# Nanobody variants against an actinomycete luciferase domain-containing protein

The target was a luciferase domain-containing protein from Actinomycetes.

Target sequence: MSKSLRDALAGLDGVVEARSAFKDETAYWVNGKEIAHFEGERAIDIRLTRAGIRDRRQELRADPRVRLRPTASDWLTVEFAAADEEFVVALVEAAAAVHRAPTGTIAEPPPTGSDLARRRRFH

Starting nanobody (both chains numbered sequentially): QVQLVETGGGLVQAGGSLRLSCAASGNIEILFHMGWFRQAPGKQRELVAAITRLGKINYADSVKGRFTISRDNTKGSVYLQMNSLKPEDTAVYYCAADKSLLITLNFDYWGRGTQVTVSS

The predicted pose of the binder on its target:
Amino acid sequence: MSKSLRDALAGLDGVVEARSAFKDETAYWVNGKEIAHFEGERAIDIRLTRAGIRDRRQELRADPRVRLRPTASDWLTVEFAAADEEFVVALVEAAAAVHRAPTGTIAEPPPTGSDLARRRRFH
Amino acid sequence: QVQLVETGGGLVQAGGSLRLSCAASGNIEILFHMGWFRQAPGKQRELVAAITRLGKINYADSVKGRFTISRDNTKGSVYLQMNSLKPEDTAVYYCAADKSLLITLNFDYWGRGTQVTVSS
């Protein structure tokens, strides 16, 4: 089940599966930005951006699967069961859409090696 | 700040075909739902077809098998191929779009519409 969801997320256009800047786990990256990573087996943090969250605030605040941060943040958390996988994919696609490189440009790859280590120390 | 512009309307004989196009401009990356509604004189506006950024499609029963919706997320365009047209398909067709991730018929963004007239 989580393998099916992971495959769906990795299959989104422009999404690259690579190591997280925040955790010793796999994450999903678009144009050099980490946009999602799992928090255990039943939760996922998604970088929808402050603007993306604001634009959907009423919908997101009303959804019991969604946890918004107490202060303004680019990130939200979704707690999900198997039945919620389409909702998770929709949210990650919304996050990917706002981070994709402009048409006709080359997307930035995820950071590796020393670049990734540097990010972890400063976040 | 999204604007939607429809093209492709016109007069066609019953049994004929038309292709409607809608171009979105502005902050198109926030648009999750895009679709087509229509309104005939004296009737309420009704959904014809909708499609999400992920390609999930919903058609009105009256157009299934005859109409095909498609979308280009990069261009922010949505298209409606209308085949086997009937006089009852005569209406103003509106492009619509929305940022909500849930199923909705209450769209935030609307085009001005394009007339489709199907003569017998």

All structures and outcomes below were computed by structure prediction, and none was measured experimentally.

## 1. E29Q/L102F/L105G

In the starting binder, E29 of CDR1 lay against target A97 and V98. In CDR3, L102 touched target E59 and formed a backbone hydrogen bond with it, while L105 made no stable contact. Predicted binding was reduced. F102 reached target E59, D63 and F87 but lacked the hydrogen bond, Q29 kept only A97, and G105 stayed unengaged. Binder L101 also lost its packing against target R56, so the larger ring may have displaced the loop.

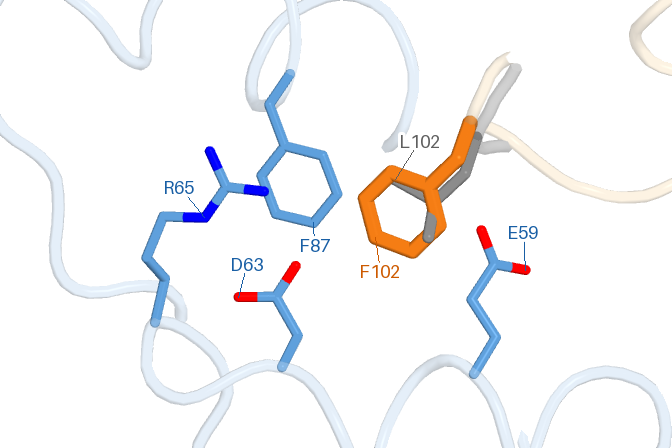
L102F near target E59, D63, R65 and F87, with the old side chain in gray, the new one in orange and target residues in blue. In every panel, a dashed line is a polar contact in that particular model; the text counts only contacts that most of the models share.

## 2. I30L/L54Y/L101P

Binder I30 made a backbone hydrogen bond with target R56, and L54 in CDR2 rested on target V89, A90 and E93. Binder L101 packed against target R56 and L91, with a backbone hydrogen bond to E59. The modelled interface deteriorated sharply, leaving no reliable pose. Proline has no backbone NH and restricts loop shape, which could have disrupted the bond to E59, although the other mutations may have contributed.

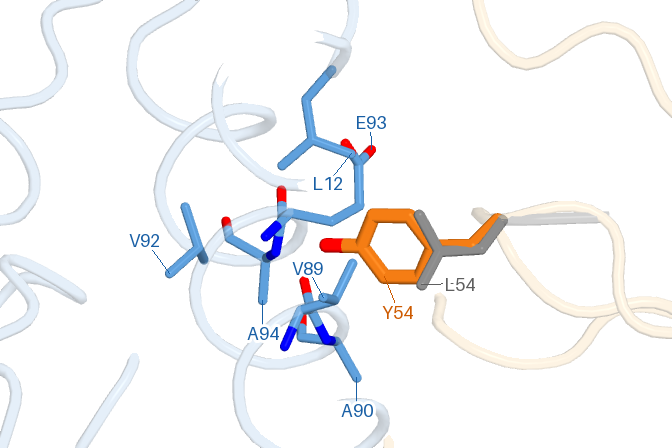
L54Y overlaid on the earlier pose, beside target V89, A90, E93 and A94.

## 3. F32L/L54I/S100K

Binder F32 in CDR1 contacted target A90, as did L54, and binder S100 was hydrogen-bonded to target E59. This variant ranked far lower and could not be placed with confidence. Both mutations near A90 preserved hydrophobicity, so shape may matter there, but their effects could not be separated from that of S100K.

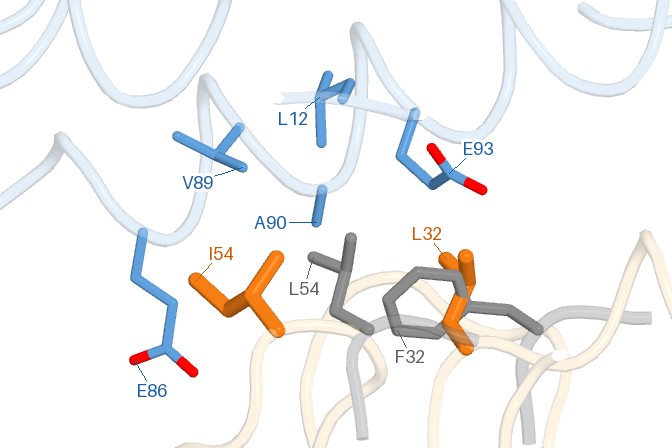
L54I and F32L with target E86, V89, A90 and E93.

## 4. K99F/S100K/L101R

These consecutive CDR3 positions faced the target's D55–E59 stretch: K99 touched D55 and made a backbone hydrogen bond with R56, S100 bonded to E59, and L101 contacted R56, E59 and L91. Predicted affinity decreased greatly, and no dependable pose emerged. Arginine at 101 would bring positive charge toward target R56 and nonpolar L91, a plausible mismatch.

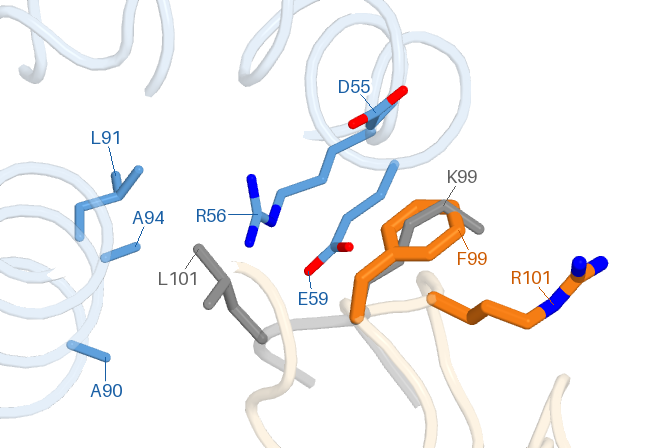
L101R and K99F superimposed on the earlier pose, near target D55, R56, E59 and L91.

## 5. E29A/I30E/R53I

Binder E29 contacted target A97 and V98, and I30 bonded to target R56. Binder R53 in CDR2 formed a salt bridge with target E93, despite lying near the like charge of target R100. Predicted binding was much reduced, with no well-defined pose. Isoleucine cannot form the salt bridge, whose loss may have outweighed any relief from repulsion.

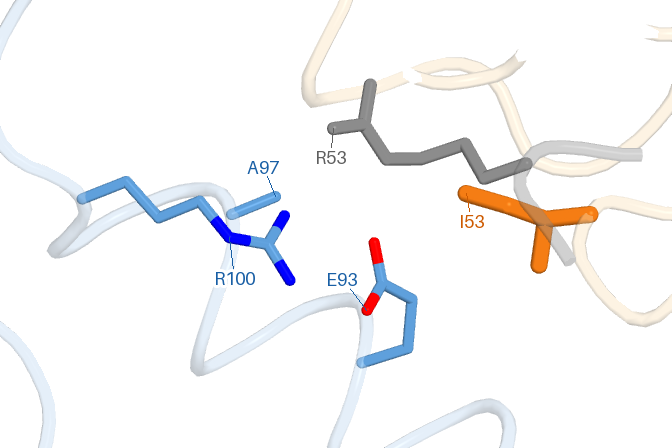
R53I beside target E93, A97 and R100.

## 6. L54V/S100G/L101H

Binder L54 covered target V89 and A90, S100 bonded to target E59, and L101 reached target L91. The variant ranked far below the starting design, and its placement was uncertain. A shorter valine and a more polar histidine probably gave up nonpolar packing at separate sites, while glycine may have loosened CDR3.

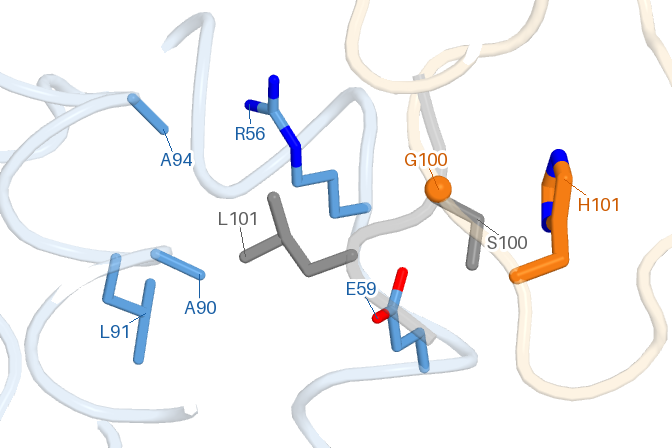
L101H and S100G mapped onto the earlier pose, with target R56, E59, A90 and L91.

## 7. L31I/K99T

Binder L31 in CDR1 had no persistent target contact, whereas K99 lay against target D55 and bonded through the backbone to R56. The modelled interface deteriorated. T99 retained the hydrogen bond but no longer touched D55, and binder E29 lost target V98. I31 made no contact, though its branching might have shifted CDR1. The cost could not be assigned to either mutation.

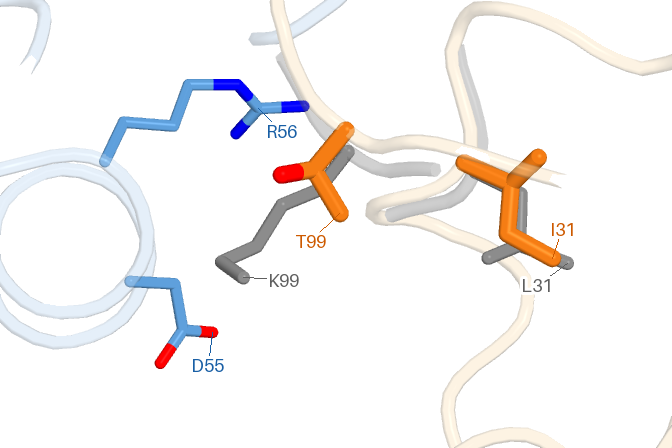
K99T and L31I with target D55 and R56.

## 8. F32L/K56R/L101R

Binder F32 touched target A90, binder K56 in CDR2 formed a salt bridge with target E86, and L101 packed between target R56 and L91. Predicted affinity fell steeply, and the model found no convincing pose. K56R conserved the charge, making the smaller side chain at 32 or the added charge at 101 the likelier cause. Both had appeared in earlier variants that lost the pose.

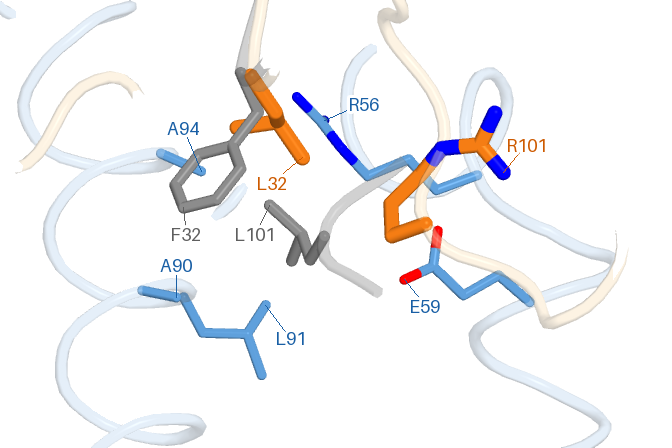
L101R and F32L overlaid on the earlier pose, near target R56, A90, L91 and A94.

## 9. R53N/L101V/L102H

Binder R53 paired with target E93, while L101 and L102 both made backbone hydrogen bonds with target E59. Predicted binding was strongly reduced, and no trustworthy pose remained. Asparagine removed the charge facing E93, and valine may have been too short to reach target L91.

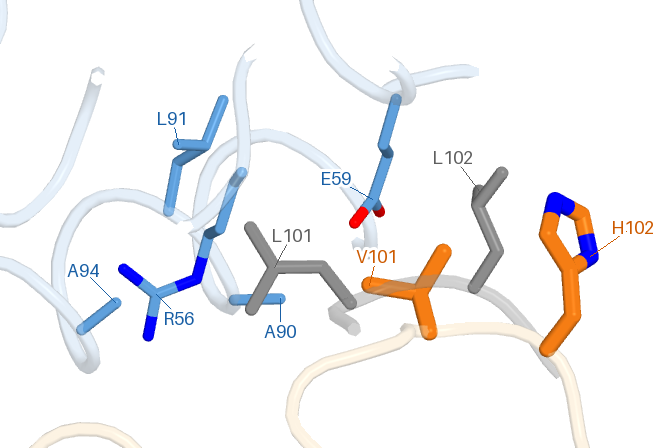
L101V and L102H placed on the earlier pose, with target R56, E59 and L91.

## 10. F32R/L101I/L102R

The binder's F32 contacted target A90, L101 contacted target R56 and L91, and L102 lay along target E59. This variant ranked much lower and lacked a reliable pose. Arginine at 32 would set a charge against the small nonpolar A90, which may have been costly. With two arginines introduced together, little could be inferred about L101I.

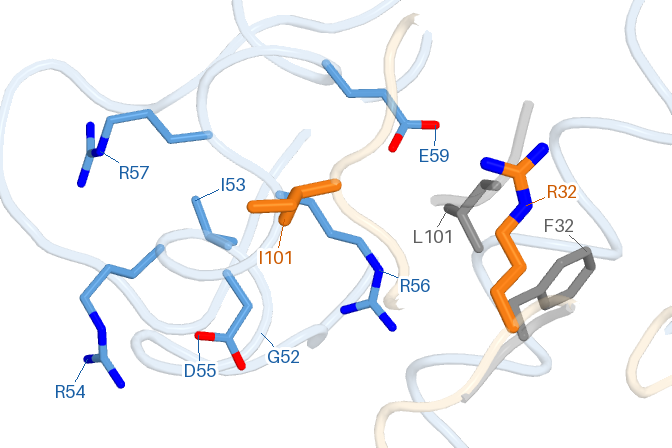
L101I and F32R superimposed on the earlier pose, beside target D55, R56, R57 and E59.

## 11. E29Q/K99T/L101I

Binder E29 touched target A97 and V98, K99 contacted target D55 and R56, and L101 contacted target R56, E59 and L91. Predicted binding was improved, and the variant became the best design so far. I101 kept the leucine's contacts and added target L48, A90 and A94, while binder I103 gained a backbone hydrogen bond with E59. Q29 held both earlier contacts, and T99 kept only the bond to R56.

Isoleucine's branching probably suited this nonpolar patch, although no variant isolated it. Each of these mutations had already appeared in a lower-ranking variant, showing how much the accompanying changes mattered.

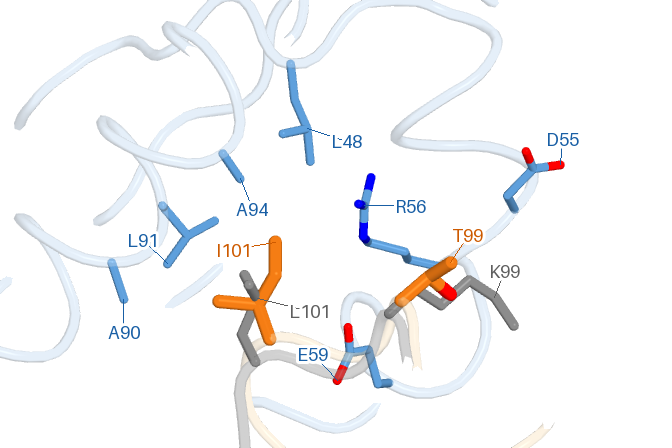
L101I and K99T with target L48, D55, R56, A90, L91 and A94.

## 12. T52S/I103L

In the best design so far, T52 of CDR2 had no stable target contact, and I103 of CDR3 touched target E59 and made a backbone hydrogen bond with it. Predicted affinity increased, and both mutations were carried forward. Neither new residue engaged the target consistently. Binder I101 exchanged target A94 for F87, and L102 lost its packing against E59. The contacts did not explain the gain.

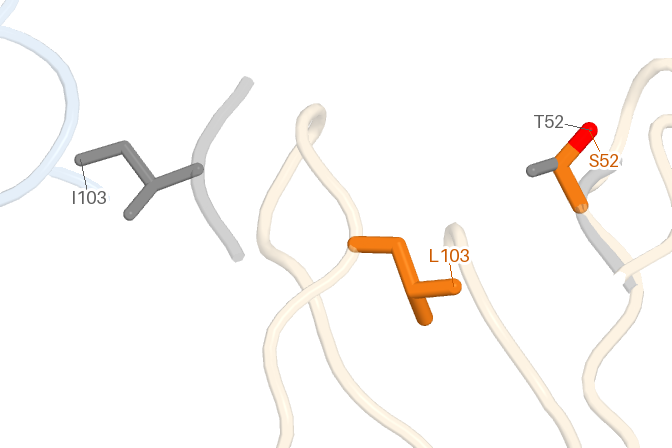
I103L and T52S with the earlier binder overlaid on the new pose, and no target residue near enough to draw.

## 13. I30N/F32R/S100G

Binder I30 bonded to target R56, F32 now lay on target A90 and A94, and S100 only grazed target E59. The modelled interface deteriorated severely, with no credible pose. As in variant 10, F32R replaced an aromatic ring with a charge at a nonpolar surface, a likely contributor.

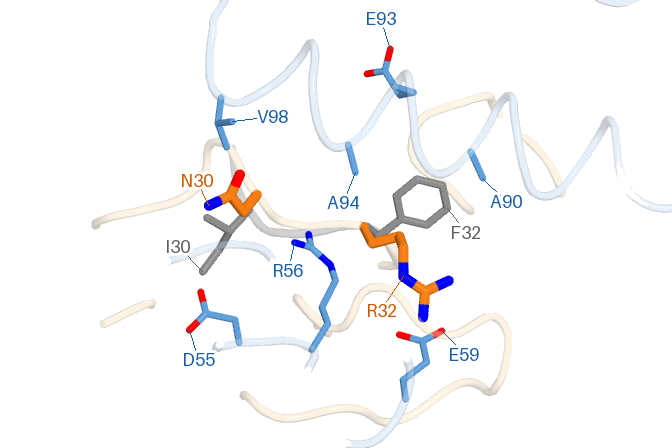
F32R and I30N mapped onto the earlier pose, near target R56, A90, A94 and V98.

## 14. I30W/T99V/S100K

Binder I30 contributed only its backbone hydrogen bond with target R56. T99 bonded to and packed against that same arginine, and S100 made marginal contact with target E59. The variant ranked higher and became the best design so far. W30 kept the hydrogen bond and spread over target A51, G52 and V98. V99 preserved the threonine's contacts, K100 lay against E59, and binder F32 lost target A94.

The small A51 and G52 leave room for a broad indole ring, so this added packing was the likeliest source of the gain. K100 was complementary in charge to E59, but no salt bridge was seen.

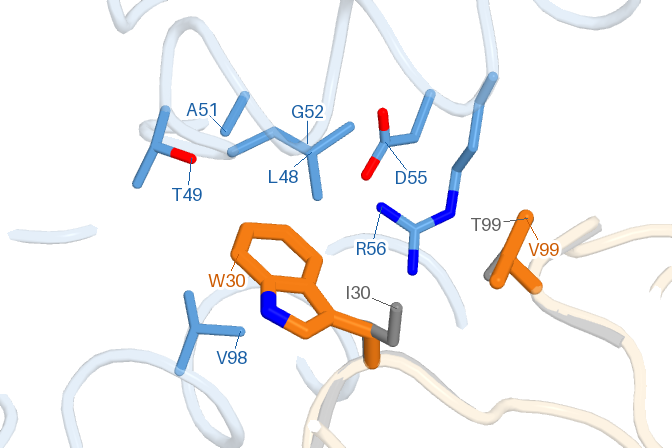
I30W and T99V with target A51, G52, D55, R56 and V98.

## 15. W30L/I101R/L102Y

Binder W30 covered target A51, G52 and V98, and I101 sat among target R56, E59, F87, A90 and L91. Binder L102 touched target F87 and bonded to E59. Predicted binding was greatly reduced, and the pose became unreliable. Leucine probably surrendered much of the tryptophan's packing, while arginine again brought charge to the largely nonpolar site at 101.

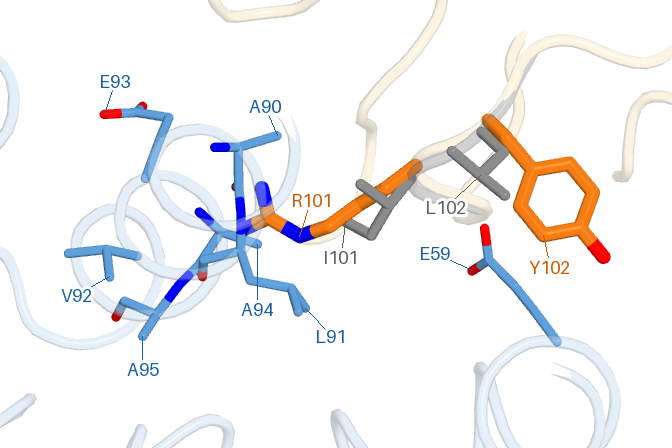
I101R and L102Y overlaid on the earlier pose, with target E59, A90, L91 and A94.

## 16. R53N/L54D/I101L

Binder R53 held the salt bridge with target E93, L54 packed on target V89, A90 and E93, and I101 reached target F87 and L91. Predicted affinity decreased markedly, leaving no secure placement. Leucine at 101 had supported a pose in the starting design, which pointed toward the CDR2 mutations. These removed a positive charge and added a negative one beside E93.

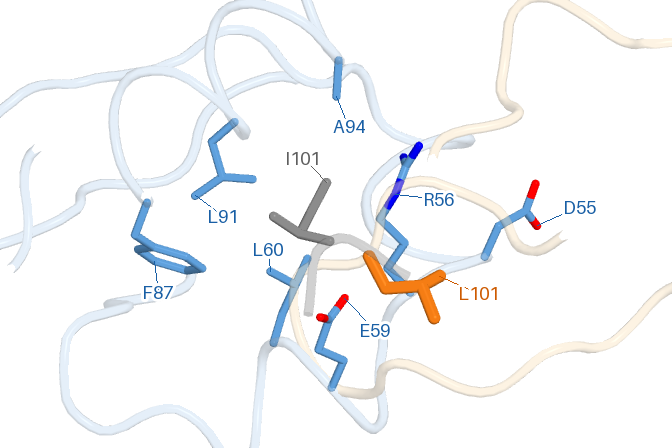
I101L superimposed on the earlier pose, near target R56, E59, F87 and L91.

## 17. Q29S/L54T

Binder Q29 touched target V98, and L54 spanned target V89, A90 and E93. This variant ranked lower and was not retained. S29 kept V98 and binder F32 regained target A94, but T54 touched only E93. The shorter, more polar threonine had lost V89 and A90, which probably accounted for the decline.

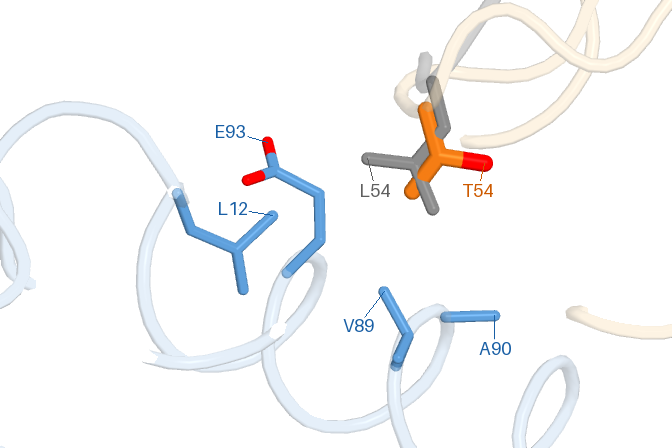
L54T with target L12, V89, A90 and E93.

## Final design and what the target favors

Variant 14 was the best overall. It carried E29Q/I30W/T52S/K99V/S100K/L101I/I103L relative to the start, ranked far higher, and had a confidently predicted interface.

Final sequence: QVQLVETGGGLVQAGGSLRLSCAASGNIQWLFHMGWFRQAPGKQRELVAAISRLGKINYADSVKGRFTISRDNTKGSVYLQMNSLKPEDTAVYYCAADVKILLTLNFDYWGRGTQVTVSS

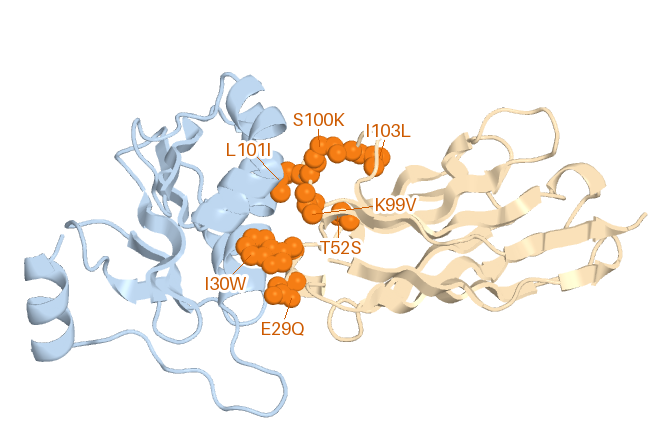
The final complex, with the target in pale blue, the binder in pale orange and the side chains changed from the start as orange spheres.

The predictions favored hydrophobic packing on the target's helical stretches A51–E59 and E86–V98. On the binder, this meant a large aromatic at 30 over target A51, G52 and V98, phenylalanine at 32 on A90, and leucine at 54 on V89 and A90. In CDR3, they favored isoleucine at 101 against target F87, A90 and L91, and leucine at 102 beside F87.

Polar contacts complemented this packing. Binder R53 and K56 supplied positive charges for target E93 and E86. Backbone hydrogen bonds linked binder 30 and 99 to target R56, and binder 101 and 102 to target E59, with binder K100 lying alongside that glutamate.

The predictions disfavored charge at binder 32 or 101, proline at 101, and shorter or acidic residues at 54. Every variant that replaced binder F32, R53, L54 or L102 ranked lower. Because mutations were always tested in combination, these preferences remain inferences about individual positions.